Engineer: The target is a DUF3368 domain-containing protein from bacteria, and the binder is a 63-residue minibinder.
Target sequence: MRVICNTSPLILLAKIRRLDLLDQLYYKVSIPSSVLKEVEAKPGKETELIQSLLQRQKFQLRQATKRTLEELPPGLGAGEREAIALALETRANLVALDDQQGRHIARERGLSVTGTIGILIEARQKGMIPSVRCELDRLIEVGMWVHEVFYHRILQEFGE
Starting binder sequence: MTKEELFEELFKVYEKVAKKYGLKKLALLYELNLVISQAKPTDDKEKIIKEFEIAIKDLIKNN

Predicted starting complex, target first:
């Protein structure tokens, strides 16, 4: 599975110290150049973790062509626009996006879409983490909004 | 508009779709959660509801 990863999943996985899940779940991970710029614009521990990720052979910094970027509709952030463009250019299997509009546009273009919580769900399904509850609680602690109904429905899916 | 008020409206849409299509409920709740998390108190509720309806119908077709 080849994935293009946007800013929000990278930052959130870094904050809960689970960037390792990207290595475990996917054959190849591409990070758009604009996503790295967004990460570096907000320096912190997450920045260093993400930069070190690019030293590993599965992780590749990529830049989309200007032509593909310009073909996408307005209203996308720079990272989202480049993530979708790269997925179209490279025929990537999956794009990791947390923004609702970005996810909708990606699906319209025939792309498969995941996000931060989707990565946790897949990791739990594949037995790569023992508890989705623990990881969800960490995401909420670092500021991700999760409605109580959705939280409990995820846990119910896994008998937790 | 509060997030809980928006949740009540979008959950009605979710329930209608989930009842019709069965076991694809988690993915629909995921989209619902993302829509609410990104909504601002000043956003147009009816526009959000309409866009959510379109998005979850798309999700059903492709998943």
């Amino acid at each position: 599975m080849r994935v293009i990863c946007n800013t929000s999943p990278l930052i959130l996985l870094a904050k809960i110290r689970r960037l390792d899940l990207l290595d475990q779940l996917y054959y190849k991970v591409s990070i758009p150049s604009s996503v790295l710029k967004e990460v570096e614009a907000k320096p912190g521990k997450e920045t260093e973790l993400i930069q070190s990720l690019l030293q590993r052979q599965k992780f590749q910094l990529r830049q989309a062509t200007k032509r593909t970027l310009e073909e996408l509709p307005p209203g996308l952030g720079a990272g989202e626009r480049e993530a979708i463009a790269l997925a179209l250019e490279t025929r990537a299997n999956l794009v990791a996006l947390d923004d609702q509009q970005g996810r909708h546009i990606a699906r319209e273009r025939g792309l498969s879409v995941t996000g931060t919580i989707g990565i946790l769900i897949e990791a739990r399904q594949k037995g790569m983490i023992p508890s989705v509850r623990c990881e969800l609680d960490r995401l909420i602690e670092v500021g991700m909004w999760v409605h109580e109904v959705f939280y409990h429905r995820i846990l119910q899916e896994f008998g937790e | 508009m509060t997030k809980e008020e928006l949740f009540e409206e979008l959950f009605k849409v979710y329930e209608k779709v989930a009842k019709k299509y069965g076991l694809k409920k988690l993915a629909l709740l995921y989209e619902l959660n993302l829509v609410i998390s990104q909504a601002k108190p000043t956003d147009d509720k009816e526009k959000i509801i309409k866009e959510f309806e379109i998005a979850i119908k798309d999700l059903i077709k492709n998943n």

Engineer: How does this starting design sit on the target?

Analyst: First, a caution: every structure and binding effect we discuss is computed, not measured in a laboratory. In the model, the binder's helix 2 does most of the work. Its Y30 hydrogen-bonds to the target's backbone at I117 and G118, and its N33 does the same at W145 and H147. E31 forms salt bridges with the target's R103 and R107, while L26 and L29 pack around F150 and R153. Helix 1 places K3, E4, F7 and F11 along the target's W145, H147 and V149. Helix 3 touches only the edge, through I54 on H104 and L59 on R107.

Engineer: Take E4A/F7L/L59R. In the baseline, E4 hydrogen-bonds to the target's H147, F7 packs on H147 and V149, and L59 rests on R107. True or false: this variant is predicted to strengthen binding?

Analyst: False; predicted binding gets much weaker, so the baseline stays. A4 has no steady target contact, L7 keeps H147 but loses V149, and R59 places a positive charge beside the target's R107. Lost packing and charge repulsion probably both contribute, but the trio can't separate them.

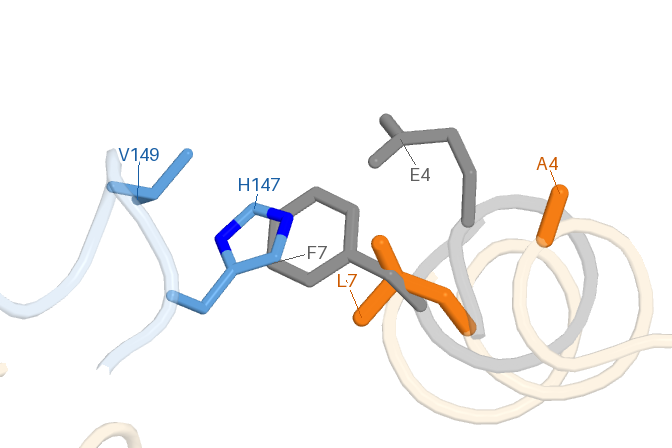
Close-up of F7L and E4A, with the old side chains in gray, the new ones in orange and the target's H147 and V149 in blue. Dashes in these pictures mark polar contacts in a single prediction; some don't hold up in repeat predictions, and the text doesn't count them.

Engineer: Next is E31D/L34I/I36V, all on helix 2. E31 bridges the target's R103 and R107, L34 packs on R103, and I36 packs on W145. How would you characterise the predicted binding outcome?

Analyst: Improved binding, by a plain margin, so D31, I34 and V36 enter the baseline. D31 keeps both salt bridges and V36 keeps W145. I34 now reaches the target's D99 and Q100 as well as R103. That broader packing is a plausible source of the gain, though the changes were made together.

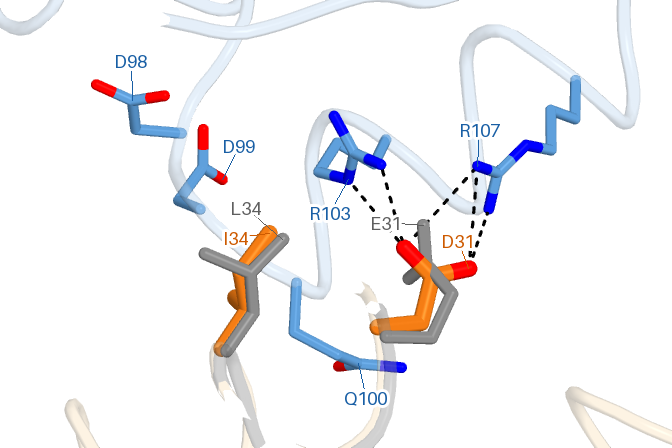
Close-up of L34I and E31D beside the target's D98, D99, Q100, R103 and R107.

Engineer: From that baseline, Y14A/E51K/N62M. Y14 hydrogen-bonds to the target's R153, while E51 and N62 have no steady target contact. Is complex formation predicted to be favoured or disfavoured?

Analyst: Favoured, again plainly, and all three changes are carried forward. A14 gives up the bond to R153, and K51 only grazes the target's Q100. M62 packs on R107, while on helix 1 E8 gains a hydrogen bond to H147. M62's larger nonpolar side chain may help by covering R107, but no single change can take the credit.

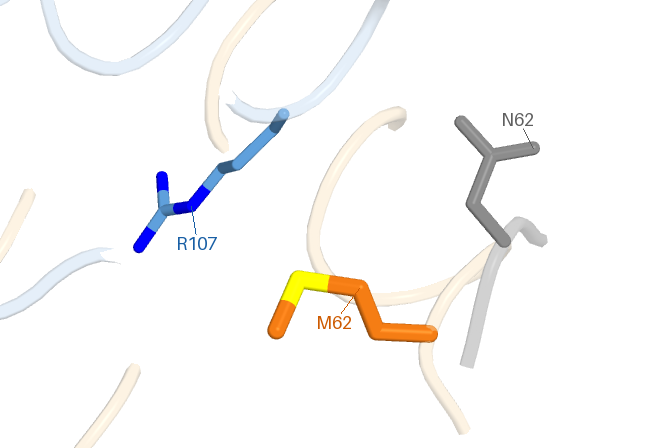
Close-up of N62M near the target's R107, with the old binder laid onto the new pose.

Engineer: Now F7N/Y30Q/D31W. F7 packs on the target's W145, H147 and V149. Y30 packs on I117, G118 and F150 and hydrogen-bonds to the backbone of G115, I117 and G118. D31 holds its two arginines. True or false: the variant is predicted to bind more strongly?

Analyst: False; predicted binding is far weaker, and the baseline is kept. N7 has only a faint contact with H147, Q30 keeps just F150, and W31 lies against R103 and R107 without a salt bridge. Losing the aromatic packing, the backbone bonds and the negative charge together likely explains the drop.

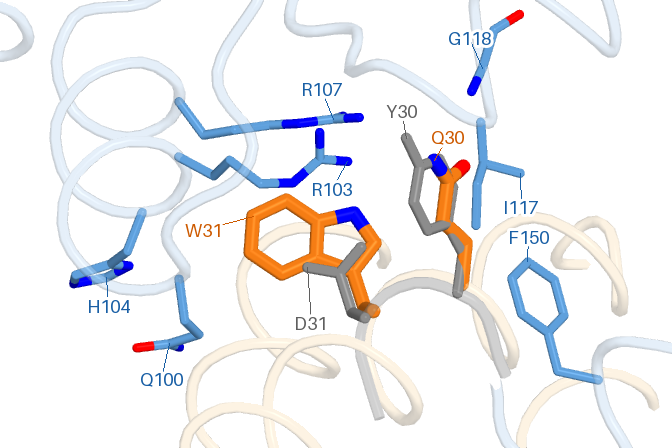
Close-up of Y30Q and D31W with the target's Q100, R103, H104, R107, I117, G118 and F150.

Engineer: What about F7Y/L29K/S37E? F7 has the contacts just described, L29 packs on the target's V149, F150 and R153, and S37 packs on W145. Characterise the predicted outcome.

Analyst: Impaired binding, by a large margin; the baseline doesn't move. Y7 packs on H147 alone, even though it is still aromatic. K29 and E37 keep their packing partners, but K29 brings a positive charge close to the target's R153. The lost F7 packing is a likely cost, with K29's charge perhaps adding to it.

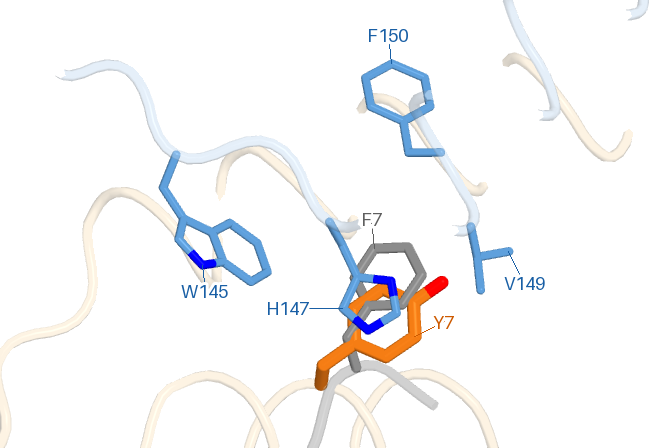
Close-up of F7Y with the target's W145, H147, V149 and F150.

Engineer: Then I34V/V35G/Q38N, where helix 2 meets the loop at D99. I34 packs on the target's D99, Q100 and R103, and V35 packs on Q100. Q38 hydrogen-bonds to D99 and to the backbone of Q100. Is formation predicted to be favoured?

Analyst: Disfavoured, by a plain margin, so the baseline remains. V34 loses D99, G35 barely meets Q100, and N38 keeps its bond to the Q100 backbone but not the one to D99. All three new side chains are smaller, which probably leaves this edge less well filled.

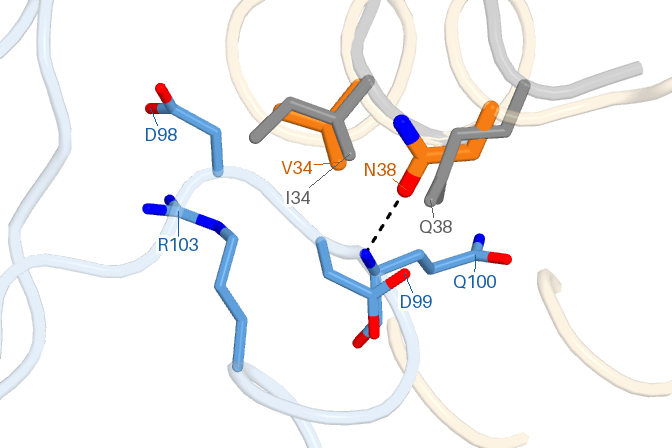
Close-up of I34V and Q38N by the target's D98, D99, Q100 and R103.

Engineer: Try N33I/Q38M/L59I. N33 hydrogen-bonds to the target's backbone at W145 and H147 and packs on W145 and F150. Q38 has its bonds at D99 and Q100, and L59 makes only a weak contact with R107. True or false: predicted binding improves?

Analyst: False; it becomes much weaker, and the baseline stands. I33 packs on W145, V146, H147 and F150, but it cannot hydrogen-bond through its side chain. M38 also loses its bonds and only brushes D98, while I59 changes little. The lost hydrogen bonds are the likeliest reason, since the packing at position 33 actually broadens.

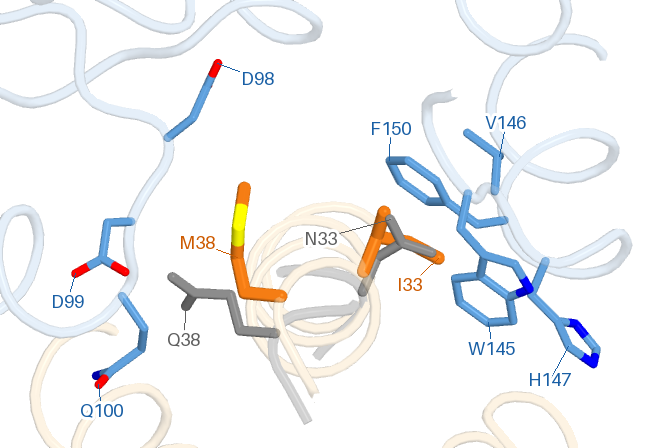
Close-up of N33I and Q38M with the target's D98, D99, Q100, W145, V146, H147 and F150.

Engineer: Consider F7Q/L26I/L59D. F7 packs on W145, H147 and V149 of the target, L26 packs on F150, R153, I154 and E157, and L59 barely meets R107. How does predicted binding come out?

Analyst: Impaired, and severely; nothing is carried forward. Q7 gains a hydrogen bond to H147 but loses W145 and V149. I26 keeps only R153. D59 gains a salt bridge with R107, which evidently doesn't compensate. The lost nonpolar packing on helices 1 and 2 is a reasonable explanation.

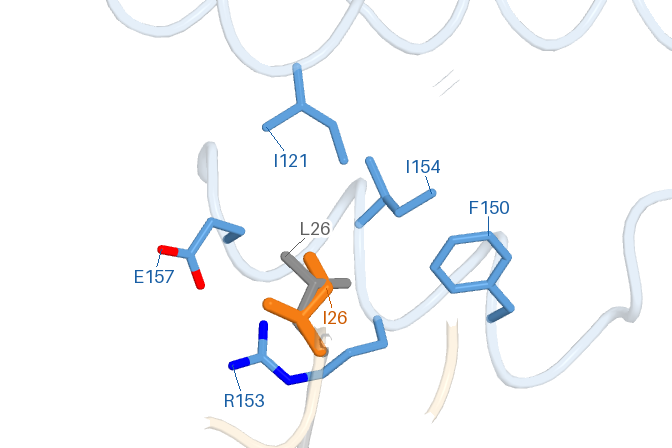
Close-up of L26I with the target's I121, F150, R153, I154 and E157.

Engineer: Next, E4Q/S37N/K51H. E4 packs on the target's H147 and makes a backbone hydrogen bond to it, S37 packs on W145, and K51 grazes Q100. Is complex formation predicted to be favoured or disfavoured?

Analyst: Disfavoured, plainly, and the baseline holds. Q4 still hydrogen-bonds to H147, N37 gains a bond to the W145 backbone, and H51 is as marginal as K51. Yet E8 loses its contacts with H147, and F11 loses V149. A weaker hold by helix 1 may outweigh the new bond.

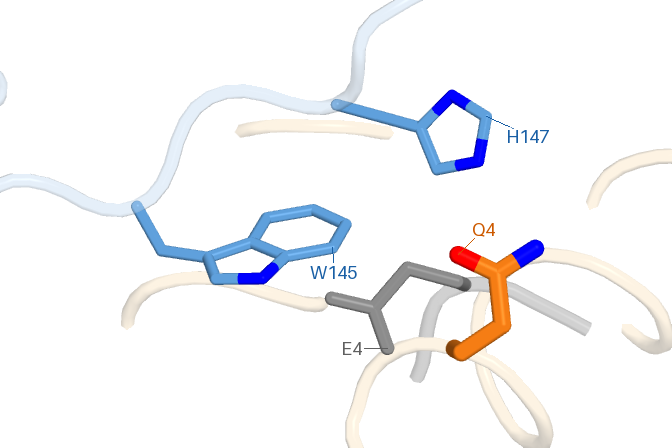
Close-up of E4Q with the target's W145 and H147.

Engineer: L6T/F11I/V17A stays on helix 1. F11 packs on the target's V149, while L6 and V17 have no steady target contact. True or false: this is predicted to strengthen binding?

Analyst: True; predicted binding improves by a plain margin, and T6, I11 and A17 join the baseline. I11 still packs on V149, and T6 and A17 remain clear of the target. The contacts don't explain the gain.

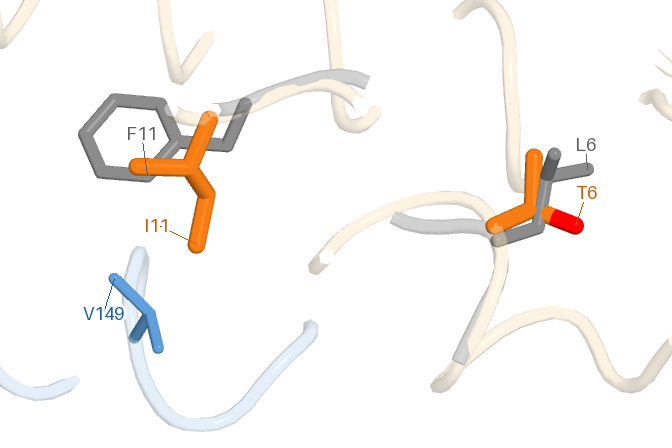
Close-up of F11I and L6T with the target's V149.

Engineer: With those in place, N33F/S37E/Q38R. N33 has its two backbone bonds at W145 and H147, S37 packs on W145, and Q38 bonds to D99 and the Q100 backbone. Characterise the predicted outcome.

Analyst: Impaired binding, plainly so; the baseline is unchanged. F33 packs widely, on the target's I117, M144, W145, V146 and F150, but makes no hydrogen bonds. R38 forms a salt bridge with D99 and a hydrogen bond to the target's S8, and E37 stays on W145. Again, the likely cost is N33's lost polar contacts, which neither the ring nor the new salt bridge seems to repay.

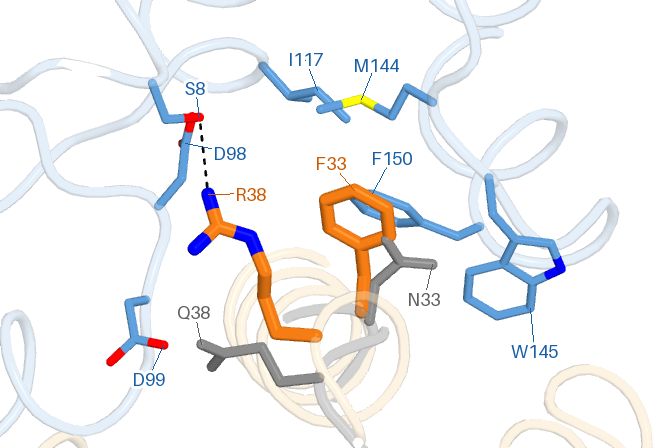
Close-up of N33F and Q38R with the target's S8, D98, D99, I117, M144, W145 and F150.

Engineer: How about E4I/N33V/I34H? E4 now hydrogen-bonds to the target's W145 and, through its backbone, to H147. N33 keeps its backbone bonds, and I34 packs on D99, Q100 and R103. Is formation predicted to be favoured?

Analyst: Disfavoured, by a large margin, and the baseline stays. The whole binder shifts in the model. I4 has no steady contact, V33 packs on I117, F150 and I154, and H34 hydrogen-bonds to D98. Removing polar groups at both 4 and 33 may loosen the original placement, though I34H could contribute too.

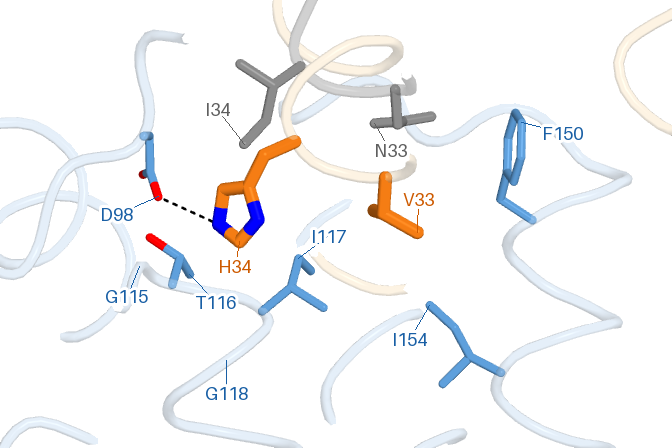
Close-up of I34H and N33V with the target's D98, G115, T116, I117, G118, F150 and I154.

Engineer: Then K3I/N33F/M62Y. K3 packs on the target's W145, N33 has its usual contacts, and M62 packs on R107. True or false: predicted binding gets stronger?

Analyst: False; it falls a long way, and the baseline is retained. I3 loses W145, F33 again trades hydrogen bonds for wide packing, and Y62 covers R107 and E108. The lost contacts at 3 and 33 are the probable cause, in unknown proportion.

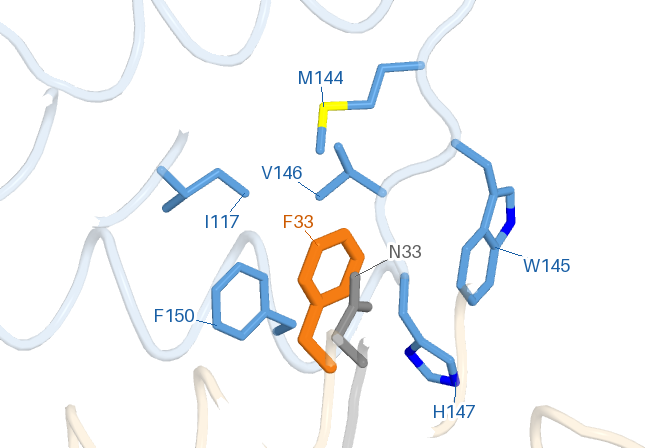
Close-up of N33F with the target's I117, M144, W145, V146, H147 and F150.

Engineer: What of I11L/N33Y/I34L? I11 packs on the target's V149, N33 bonds to the backbone of W145 and H147, and I34 covers D99, Q100 and R103. What is the predicted outcome?

Analyst: Impaired binding, by a plain margin, with no change to the baseline. L11 keeps V149. Y33 packs broadly and keeps a hydrogen bond to the W145 backbone, but loses the one to H147. L34 retains only R103. Partial losses at both 33 and 34 fit the result.

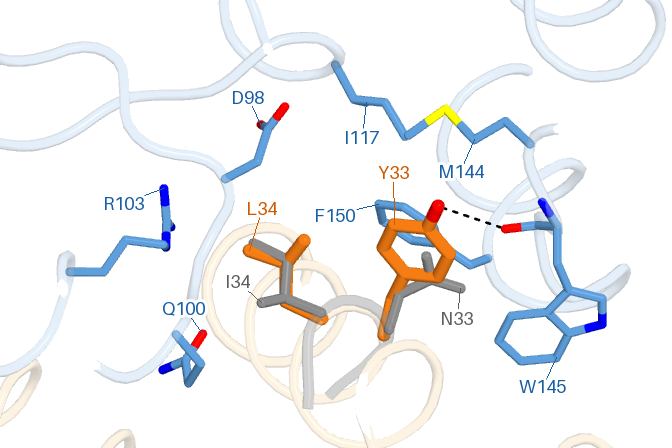
Close-up of N33Y and I34L with the target's D98, Q100, R103, I117, M144, W145 and F150.

Engineer: Now L26D/K51V/M62A. L26 packs on the target's F150, R153, I154 and E157, K51 packs on Q100, and M62 packs on R107. Is complex formation predicted to be favoured or disfavoured?

Analyst: Neither; it is essentially unaffected, so the baseline stays as it is. D26 gains a salt bridge with R153 but sits near the like-charged E157 and loses the other packing. V51 keeps Q100, and A62 has no steady contact. The gains and losses may simply offset each other.

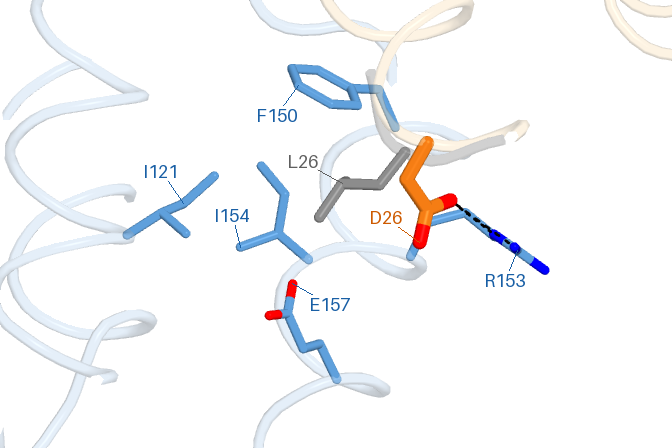
Close-up of L26D with the target's I121, F150, R153, I154 and E157.

Engineer: And K3F/L29E/S37L? K3 and S37 both pack on the target's W145, and L29 packs on F150 and R153. True or false: the variant is predicted to bind more strongly?

Analyst: False; predicted binding is plainly weaker, and the baseline is kept. F3 and L37 still pack on W145, and E29 keeps its partners while adding a salt bridge with R153. These contacts don't explain the loss.

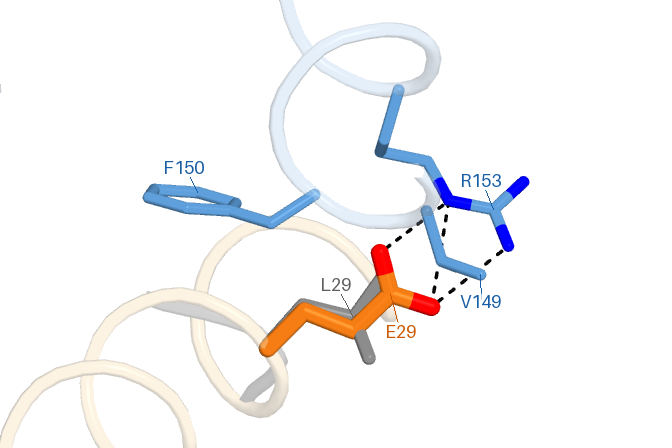
Close-up of L29E with the target's V149, F150 and R153.

Engineer: So which design is best overall?

Analyst: The baseline carrying E31D/L34I/I36V, Y14A/E51K/N62M and L6T/F11I/V17A. Its binding is predicted to be far stronger than the starting design's.
Best design: MTKEETFEELIKVAEKAAKKYGLKKLALLYDLNIVVSQAKPTDDKEKIIKKFEIAIKDLIKMN

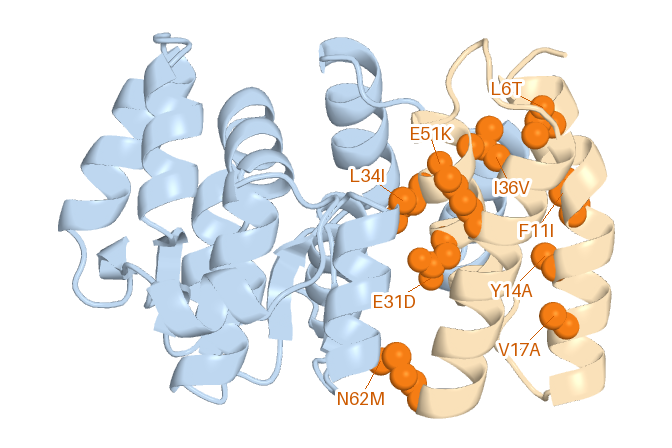
The whole final complex, with the target in pale blue, the binder in pale orange and the side chains that differ from the start as orange spheres.

Engineer: What does this target want from a binder?

Analyst: The predictions favor a helix 2 that mixes polar and nonpolar side chains. Position 33 wants asparagine, which bonds to the target's backbone at W145 and H147. Isoleucine, valine, phenylalanine and tyrosine all appear in weaker variants, always alongside other changes. Position 31 wants an acid for R103 and R107, and Y30 looks worth keeping for its backbone bonds near G118. At 34, isoleucine fares better than leucine, valine or histidine, and at 38 glutamine suits D99 and Q100, though neither position was isolated.

Engineer: And the other helices?

Analyst: On helix 1, keep phenylalanine at 7, against W145, H147 and V149; leucine, tyrosine, asparagine and glutamine all come with large predicted losses. Glutamate at 4 is the safer choice beside H147, and either phenylalanine or isoleucine can cover V149 from position 11. Helix 3 is more forgiving: methionine at 62 covers R107, yet a variant with alanine there holds level.

Engineer: What should be avoided?

Analyst: Avoid trading N33's hydrogen bonds for extra greasy surface, and be wary of adding positive charge near R107 or R153. Don't count on a new salt bridge to rescue a variant either: those gained at 29, 38 and 59 all came with weaker predicted binding. Most changes were tested in groups, so these are leanings to test one at a time, not rules.